The starting design is a three-helix minibinder of 65 residues, set against a 2'-5' RNA ligase from an Acidobacteriota bacterium.

Target sequence: MGWGQTFTCPDGVERINLFAAVVYIPDPLAKFLDDLRKEMVLGCVVRAHVTVLPPRPLHVAPEAAVSAARSIAEDFAPFEIEAGEVEIFRATDVIYIGIKKGVDHLREMYRALNRGPLAFQEPFAYHPHITLAQGLVPEQVEKLYRLARDQWEAFPHAKRLFADRVHFVQSTNACTWLDIAEFSLRGVPVP

Starting binder sequence: SEKEEYKREIKAMIKYFRNIAKYMDNEKAKEFEKAIDEAEKVLENGDEKELKEILRKMVRFLSQI

Co-folded model of the target and the binder:
Amino acid sequence: MGWGQTFTCPDGVERINLFAAVVYIPDPLAKFLDDLRKEMVLGCVVRAHVTVLPPRPLHVAPEAAVSAARSIAEDFAPFEIEAGEVEIFRATDVIYIGIKKGVDHLREMYRALNRGPLAFQEPFAYHPHITLAQGLVPEQVEKLYRLARDQWEAFPHAKRLFADRVHFVQSTNACTWLDIAEFSLRGVPVP
Amino acid sequence: SEKEEYKREIKAMIKYFRNIAKYMDNEKAKEFEKAIDEAEKVLENGDEKELKEILRKMVRFLSQI
């Protein structure tokens, strides 16, 4: 039983064999999203991001995974991501911001990274997005959706970012993710 | 139906948890195994509300690790 509600962050920090690749969102969008996420879910400490490679365990040494991920990521060109609207994954009640531009680029990166030492069979089709809230009680979903939508509509800056790097991150038992490597996107654009 | 959709998502999440657990140390693997066992019981005998609740718990569990 005792697995469902243990989200406290212990003093001792241990690394967990779960790794992901993400694009972090820069300011001013990052500050807004980080604040919104904290308002929607108390105790949220994860930086706003778009996941490129969802969490998976490694079956190789982390150094080998980092080397493979770097080689793959560096072949991709920098690109623009434009955020879309606030939406809900209704089965799981996850509230998120969709991606309006950059979806195909993100899908290609996902497919390229999800092989070899990083291969993992995903339970769901890859849908790039910016998570705002998850694990909500059903009674709060509509209220938080409207909160997020209204604040997103009022956001006074561009809802775009230039993605020029990917961060490889590792989960901890302290409800955090450690940045363990950063890869520049150095590929040449192919029209 | 929503009930069938929840079952489909729970089955996928169980598969995901099993594949993660293979590469965890014993203590962490036990956490995933406990979640899987609970989810399988709800999948077999749960009503629509119970199915959605276990799916919510599994999603929340992932957000904490």
């Amino acid at each position: 039983m005792g697995w469902g509600q243990t989200f406290t962050c212990p003093d001792g920090v241990e690394r967990i064999n779960l790794f992901a690749a993400v694009v972090y969102i820069p300011d001013p969008l990052a500050k807004f999203l980080d604040d919104l996420r904290k308002e929607m879910v108390l105790g949220c400490v994860v930086r706003a991001h778009v996941t490129v490679l969802p969490p998976r365990p490694l079956h190789v040494a982390p150094e080998a995974a980092v080397s493979a991920a770097r080689s793959i990521a560096e072949d991709f060109a920098p690109f623009e991501i434009e955020a879309g609207e606030v939406e809900i994954f209704r089965a799981t009640d996850v509230i998120y911001i969709g991606i309006k531009k950059g979806v195909d680029h993100l899908r290609e990166m996902y497919r390229a990274l999800n092989r070899g030492p990083l291969a993992f069979q995903e339970p769901f089709a890859y849908h790039p997005h910016i998570t705002l809230a998850q694990g909500l009680v059903p009674e709060q979903v509509e209220k938080l959706y409207r909160l997020a939508r209204d604040q997103w509509e009022a956001f006074p800056h561009a809802k775009r970012l230039f993605a020029d790097r990917v961060h490889f991150v590792q989960s901890t038992n302290a409800c955090t993710w450690l940045d363990i490597a950063e890869f520049s996107l150095r590929g040449v654009p192919v029209p | 139906s929503e009930k069938e959709e929840y079952k489909r998502e729970i089955k996928a999440m169980i598969k995901y948890f099993r594949n993660i657990a293979k590469y965890m140390d014993n203590e962490k693997a036990k956490e995933f195994e406990k979640a899987i066992d609970e989810a399988e019981k709800v999948l077999e005998n749960g009503d629509e509300k119970e199915l959605k609740e276990i799916l919510r718990k599994m999603v929340r569990f992932l957000s904490q690790i």

Binder helix 1 runs along target Phe120, Pro123 and Phe124 and reaches target Pro55, Pro57 and His59. The following loop meets target Ile16 to Leu18. Helices 2 and 3 surround target Trp3, and helix 3 also crosses target Ala91 to Asp93 and Gln134 to Gly135 before ending in a short tail.

All structures and outcomes here reflect a model's prediction of the interface, not an experiment. Each mutant carries two binder substitutions and is compared with the template, the best design up to that point.

## Mutant 1: Leu55 and Ser63

In helix 3, p.Leu55Phe replaces a side chain lying against target Ala91 and Thr92, while in the tail p.Ser63Thr alters a contact with target Gln134. The pair is predicted to weaken binding. Phe55 keeps both neighbors and adds target Phe124, but Thr63 only grazes target Gln134 and binder Gln64 leaves target Phe7. The ring may be too bulky despite its extra contact.

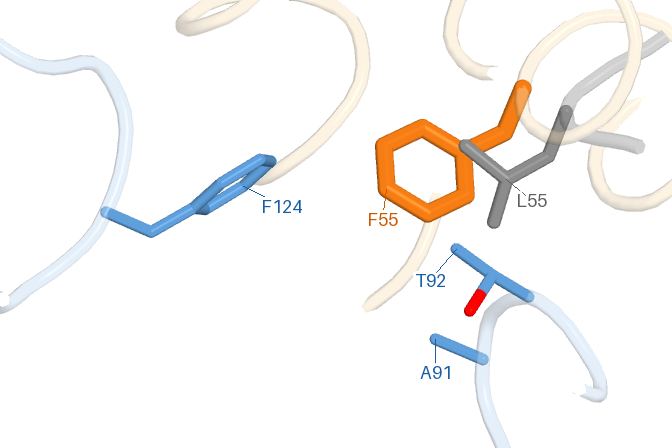
The p.Leu55Phe site with target Ala91, Thr92 and Phe124, showing the old side chain in gray, the new one in orange and target residues in blue. Each close-up shows one of several predicted models, with close polar atoms joined by dashes; the description keeps to bonds found in a majority of the models.

## Mutant 2: Ala12 and Arg56

Here p.Ala12Ile enlarges a helix 1 residue facing target Pro123 and Phe124, and p.Arg56Lys replaces a helix 3 contact with target Pro138. Predicted affinity is essentially unchanged. Ile12 meets the same partners. Lys56 gains a salt bridge with target Asp93 and a hydrogen bond to the backbone of target Leu136, but binder residues 59, 60 and 63 each lose a contact, perhaps offsetting this.

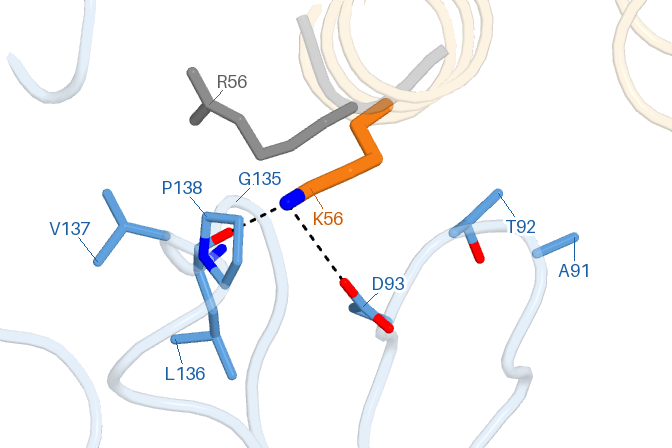
The p.Arg56Lys site with target Thr92, Asp93, Leu136 and Pro138.

## Mutant 3: Arg56 and Arg60

Two helix 3 charges are removed by p.Arg56Gln and p.Arg60Gln. Arg56 touches target Pro138, and Arg60 hydrogen-bonds to the backbone of target Gly135. Predicted binding holds steady. Gln56 hydrogen-bonds to target Asp93 and the backbone of target Thr92, whereas Gln60 has only marginal contacts. Neither arginine appears essential.

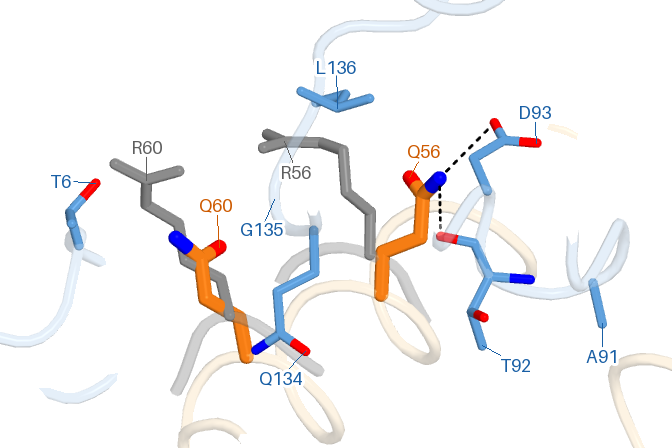
The p.Arg56Gln and p.Arg60Gln sites with target Thr92, Asp93, Gln134 and Gly135.

## Mutant 4: Met13 and Ser63

This mutant combines p.Met13Ile, at a helix 1 contact with target Phe124, and p.Ser63Thr, beside target Gln134. There is little effect on predicted affinity, and both contacts persist. The tolerance of Thr63 here points to Phe55 as the likelier liability in mutant 1.

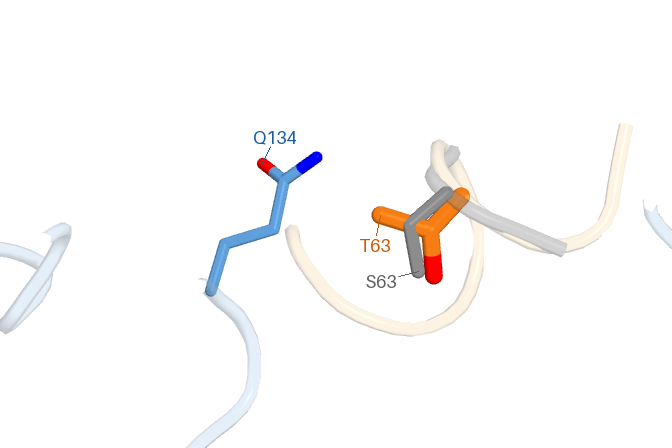
The p.Ser63Thr site with target Gln134.

## Mutant 5: Tyr16 and Met24

Binder Tyr16 rests on target Phe120 and Pro123 and hydrogen-bonds to the backbone of target Pro55; p.Tyr16Phe removes its hydroxyl. In the loop, p.Met24Ala shortens a side chain covering target Ile16, Asn17 and Leu18. Predicted affinity falls sharply. Phe16 retains the packing without the hydrogen bond, and Ala24 makes no stable contact. Either loss could be responsible.

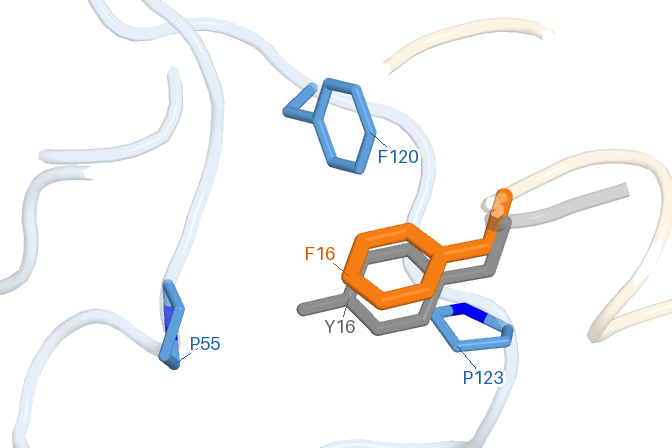
The p.Tyr16Phe site with target Pro55, Phe120 and Pro123.

## Mutant 6: Ser63 and Ile65

In the tail, p.Ser63Ala accompanies p.Ile65Phe. Ser63 touches target Gln134, while Ile65 touches target Leu18 and bonds through its backbone to target Ser171. The predicted effect is neutral. Ala63 keeps its partner, and Phe65 lies against target Ile16 and Leu18, with its backbone bond moved to target Trp177. The tail seems able to rearrange around the ring.

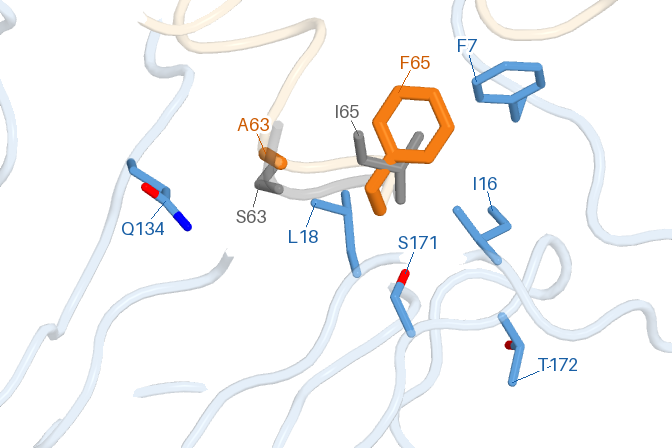
The p.Ile65Phe and p.Ser63Ala sites with target Ile16, Leu18, Gln134 and Ser171.

## Mutant 7: Ile20 and Glu38

The substitution p.Ile20Met changes a helix 1 contact with target Leu18, and p.Glu38Ala removes a helix 2 side chain hydrogen-bonded to target Trp3. Predicted affinity stays level. The longer Met20 also reaches target Pro57 and Phe120, while Ala38 loses contact. The effects may cancel, or both may be small.

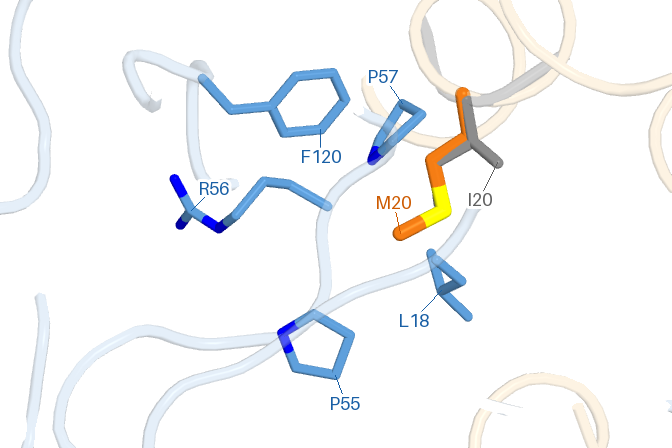
The p.Ile20Met site with target Leu18, Pro57 and Phe120.

## Mutant 8: Met24 and Gln64

Here p.Met24Ala, at the contact with target Ile16 to Leu18, is paired with p.Gln64Pro, at a tail contact with target Phe7. Together they are predicted to weaken binding. Ala24 again disengages, Pro64 only brushes target Val46, Gln134 and Trp177, and binder Ile65 leaves target Leu18. Lost methionine packing is a plausible cause, though proline may also constrain the tail.

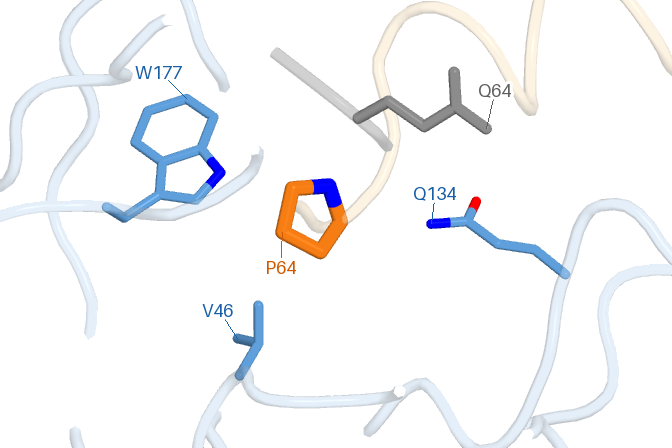
The p.Gln64Pro site with target Val46, Gln134 and Trp177, with the old binder superposed on the new pose.

## Mutant 9: Tyr23 and Glu31

At the end of helix 1, p.Tyr23Val replaces a ring lying on target Pro57 and His59. In helix 2, p.Glu31Asp shortens a residue that skims target Trp3. Predicted affinity falls. Val23 keeps both partners and the backbone hydrogen bond to target Asn17, and Asp31 bonds to target Thr6, but binder Met24 loses target Leu18. Valine probably covers less surface, and it is less suited to a helix.

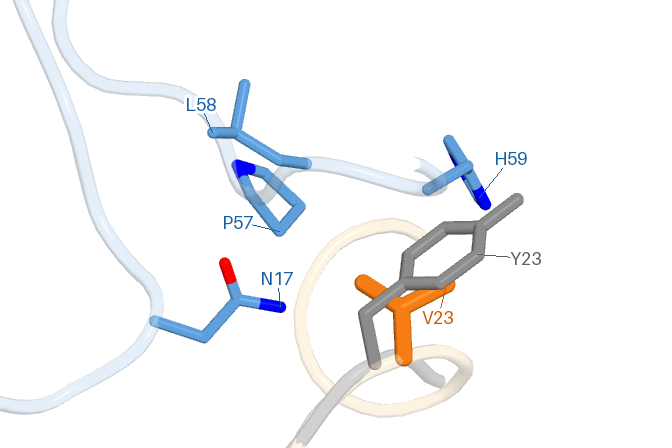
The p.Tyr23Val site with target Asn17, Pro57 and His59.

## Mutant 10: Tyr16 and Phe61

This mutant joins p.Tyr16Phe, at the hydrogen bond to target Pro55, with p.Phe61Ile, at a helix 3 contact with target Trp3. The result is a large drop in predicted affinity. The pose shifts, Phe16 retains only target Phe120, and Ile61 has no stable partner. Binder Tyr23 also loses target His59 and its bond to target Asn17. Both Phe16 mutants fare badly, but each has a second substitution that removes a contact.

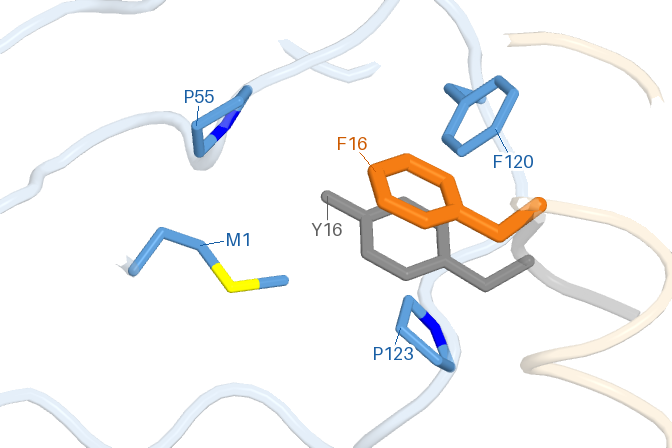
The p.Tyr16Phe site with target Pro55, Phe120 and Pro123.

## Mutant 11: Tyr23 and Arg60

The ring on target Pro57 and His59 is enlarged by p.Tyr23Trp, and p.Arg60Leu replaces the side chain bonded to target Gly135. The pair is predicted to strengthen binding, and this mutant becomes the template. Trp23 keeps the tyrosine's contacts, and Leu60 lies against target Gly135 without the hydrogen bond. Binder Met13 gains target Pro123, and binder Ile20 gains target Phe120. Broader ring coverage would fit the opposite result with valine, although Leu60 may contribute.

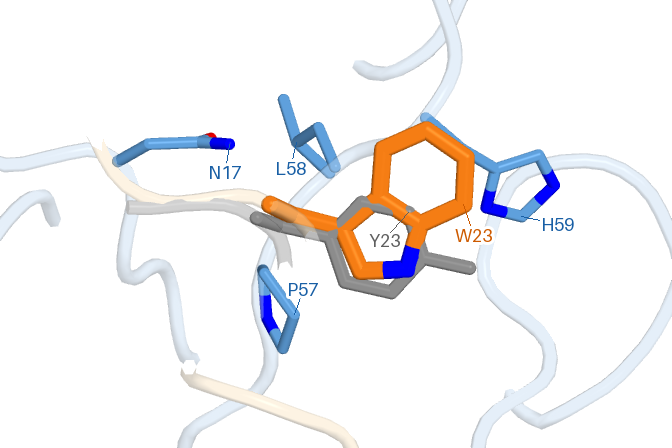
The p.Tyr23Trp site with target Asn17, Pro57 and His59.

## Mutant 12: Tyr6 and Ile65

In helix 1, p.Tyr6Ala removes a ring touching target Ala91, while p.Ile65Phe alters the terminal contact with target Leu18 and Ser171. Binding is predicted to weaken. Ala6 makes no lasting contact, and Phe65 moves to target Pro55 and Trp177. The template's hydrogen bonds from binder Lys15 to target Gln121 and from binder Lys52 to target Arg90 also disappear. The earlier tolerance of Phe65 hints at Ala6 as the cause, but the template has since changed.

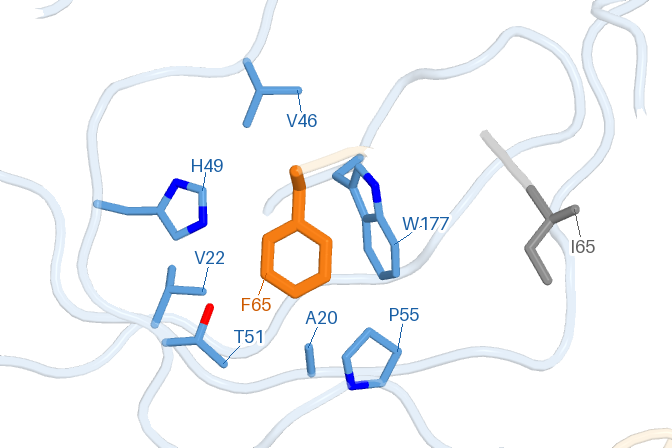
The p.Ile65Phe site with target Val22, His49, Pro55 and Trp177, with the old binder superposed on the new pose.

## Mutant 13: Tyr16 and Ser63

Here p.Tyr16His changes the ring bonded to target Pro55, and p.Ser63Asn changes a residue now only near target Gln134 and Trp177. Predicted affinity is about the same. His16 stays on target Phe120 and Pro123 without the hydrogen bond, and Asn63 remains peripheral. Losing that bond therefore seems insufficient to explain the Phe16 mutants. A polar ring may suit the site, or their second substitutions may dominate.

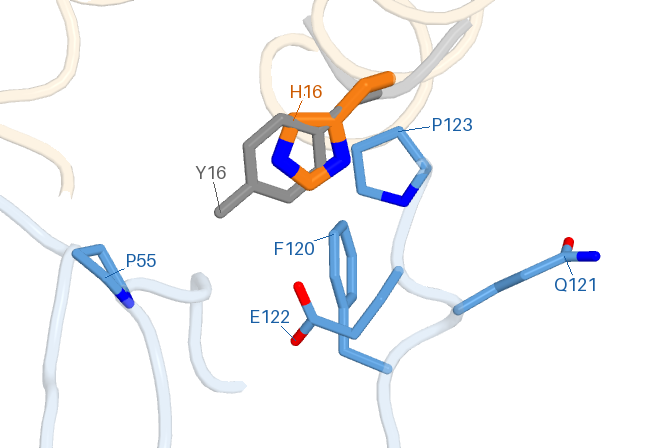
The p.Tyr16His site with target Pro55, Phe120 and Pro123.

## Mutant 14: Ile20 and Ser63

The substitution p.Ile20Val trims a side chain now touching target Leu18, Pro57 and Phe120, and p.Ser63Arg adds a charge near target Gln134. No clear change in binding is predicted. Val20 loses target Leu18 but keeps the other two, while Arg63 scarcely reaches the target. Position 20 appears to accept hydrophobic residues of several sizes.

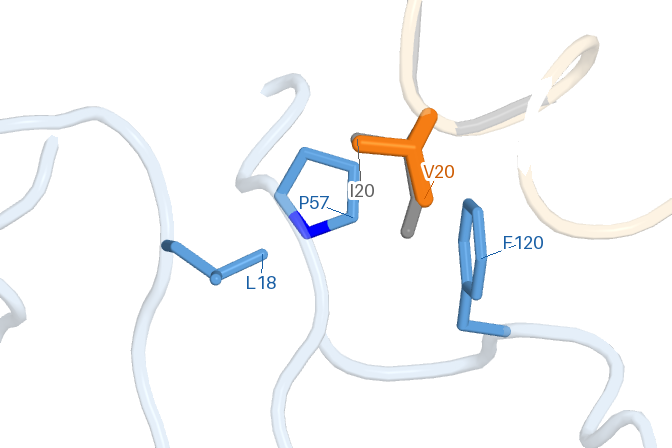
The p.Ile20Val site with target Leu18, Pro57 and Phe120.

## Mutant 15: Tyr6 and Lys15

In helix 1, p.Tyr6Met replaces the contact with target Ala91, and p.Lys15Arg replaces the hydrogen-bond partner of target Gln121. Predicted affinity hardly moves. Met6 has no stable target contact and Arg15 only a faint one, so both interactions look dispensable. Loss of the target Ala91 contact alone thus does not account for mutant 12.

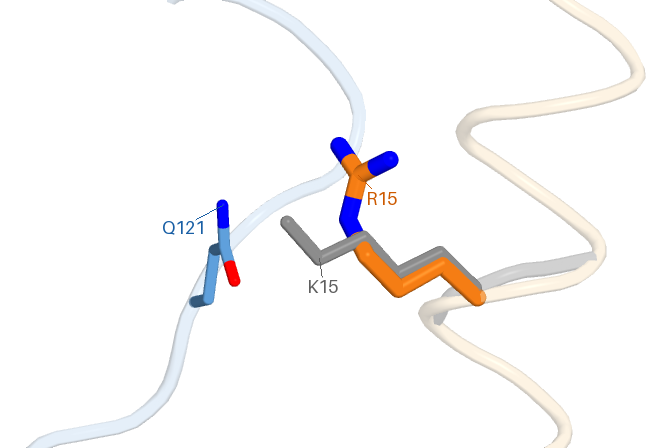
The p.Lys15Arg site with target Gln121.

## Mutant 16: Met24 and Ile65

This mutant combines p.Met24Ala, facing target Ile16 to Leu18, with p.Ile65Leu, at the contact with target Leu18 and Ser171. The pair is predicted to weaken binding greatly. Ala24 is again detached, Leu65 shifts to target Pro55 and Trp177, and binder Met13 and Ile20 lose the contacts gained in mutant 11. All three Ala24 mutants lose predicted affinity, suggesting that the methionine anchors the loop.

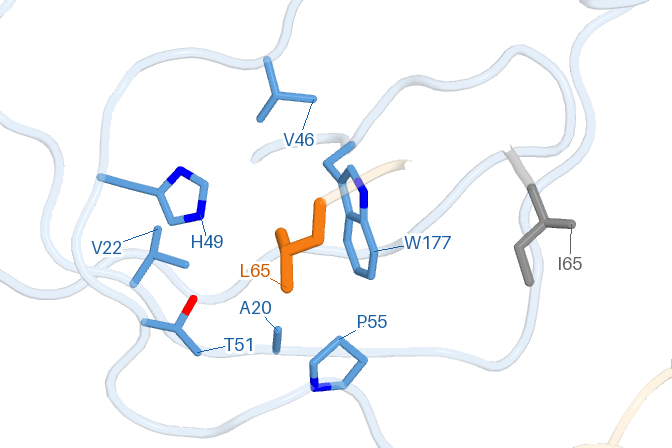
The p.Ile65Leu site with target Val22, His49, Pro55 and Trp177, with the old binder superposed on the new pose.

## Mutant 17: Leu55 and Leu62

In helix 3, p.Leu55Trp enlarges the residue on target Ala91 and Thr92, and p.Leu62Ile reshapes one that grazes target Trp177. Predicted affinity falls steeply. Trp55 adds target Phe124, as Phe55 does, while Ile62 has no stable contact. Binder Tyr6 loses target Ala91, and binder Lys52 its bond to target Arg90. Crowding at position 55 fits both aromatic mutants, though Ile62 may also disturb the helix.

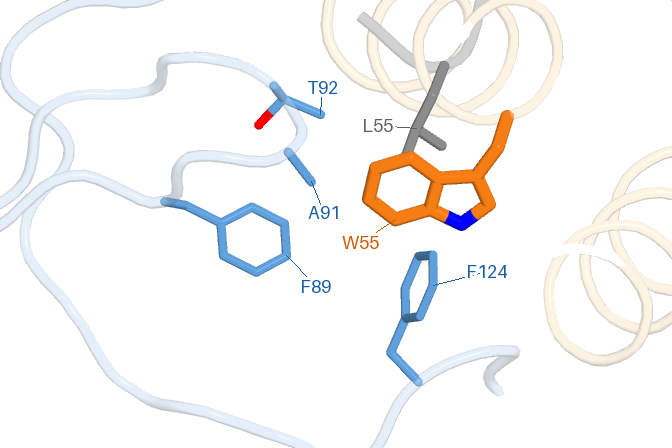
The p.Leu55Trp site with target Ala91, Thr92 and Phe124.

## Mutant 18: Glu9 and Ser63

In helix 1, p.Glu9Met replaces an acidic residue against target Phe124, and in the tail p.Ser63Asp introduces one near target Gln134 and Trp177. Predicted affinity rises, and both substitutions are retained. Met9 touches target Ala91 as well as Phe124, plausibly suiting this nonpolar surface better than a carboxylate. Asp63 hydrogen-bonds through its backbone to target Gln134, and binder Ile65 gains target Val22 and His49. The two contributions cannot be separated.

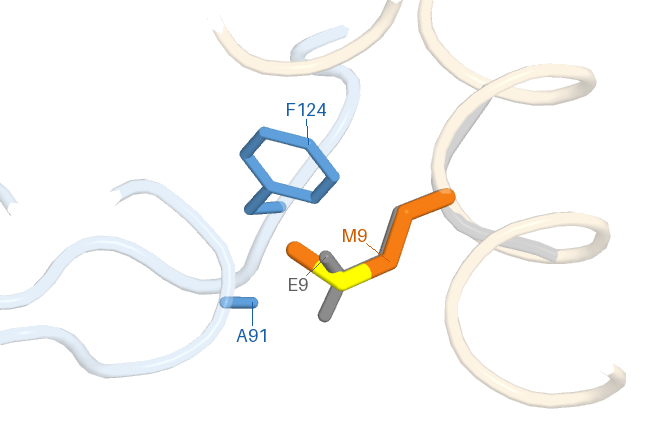
The p.Glu9Met site with target Ala91 and Phe124.

## Final design and target preferences

Mutant 18 is the best design overall, carrying p.Glu9Met, p.Tyr23Trp, p.Arg60Leu and p.Ser63Asp. Its interface is modelled with confidence, and it is predicted to bind much more strongly than the starting design.

Final binder sequence: SEKEEYKRMIKAMIKYFRNIAKWMDNEKAKEFEKAIDEAEKVLENGDEKELKEILRKMVLFLDQI

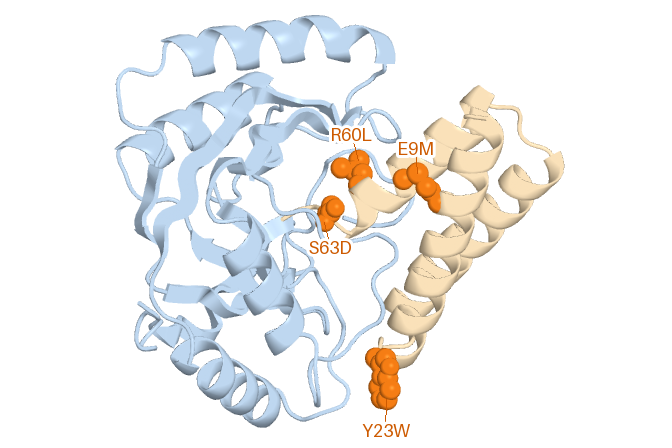
The final complex, with the target in pale blue, the binder in pale orange and side chains that differ from the start as orange spheres.

With the caveat that every substitution is tested in a pair, the predictions favor a largely hydrophobic face on binder helix 1. It has methionine at position 9 against target Ala91 and Phe124, tyrosine or histidine at 16 against target Phe120 and Pro123, and an aliphatic residue at 20. A large aromatic at 23 covers target Pro57 and His59, and methionine at 24 covers target Ile16 to Leu18.

On helix 3, they favor leucine at 55 against target Ala91 and Thr92, leucine at 60 against target Gly135, and phenylalanine at 61 against target Trp3. Binder positions 15, 56 and 63 tolerate varied or similar polar residues, with aspartate at 63 in the best design and isoleucine at 65 packed against target Val22, His49 and Trp177.

The predictions disfavor small side chains at binder positions 23 and 24, aromatic bulk at 55 and, less certainly, phenylalanine at 16 or isoleucine at 61.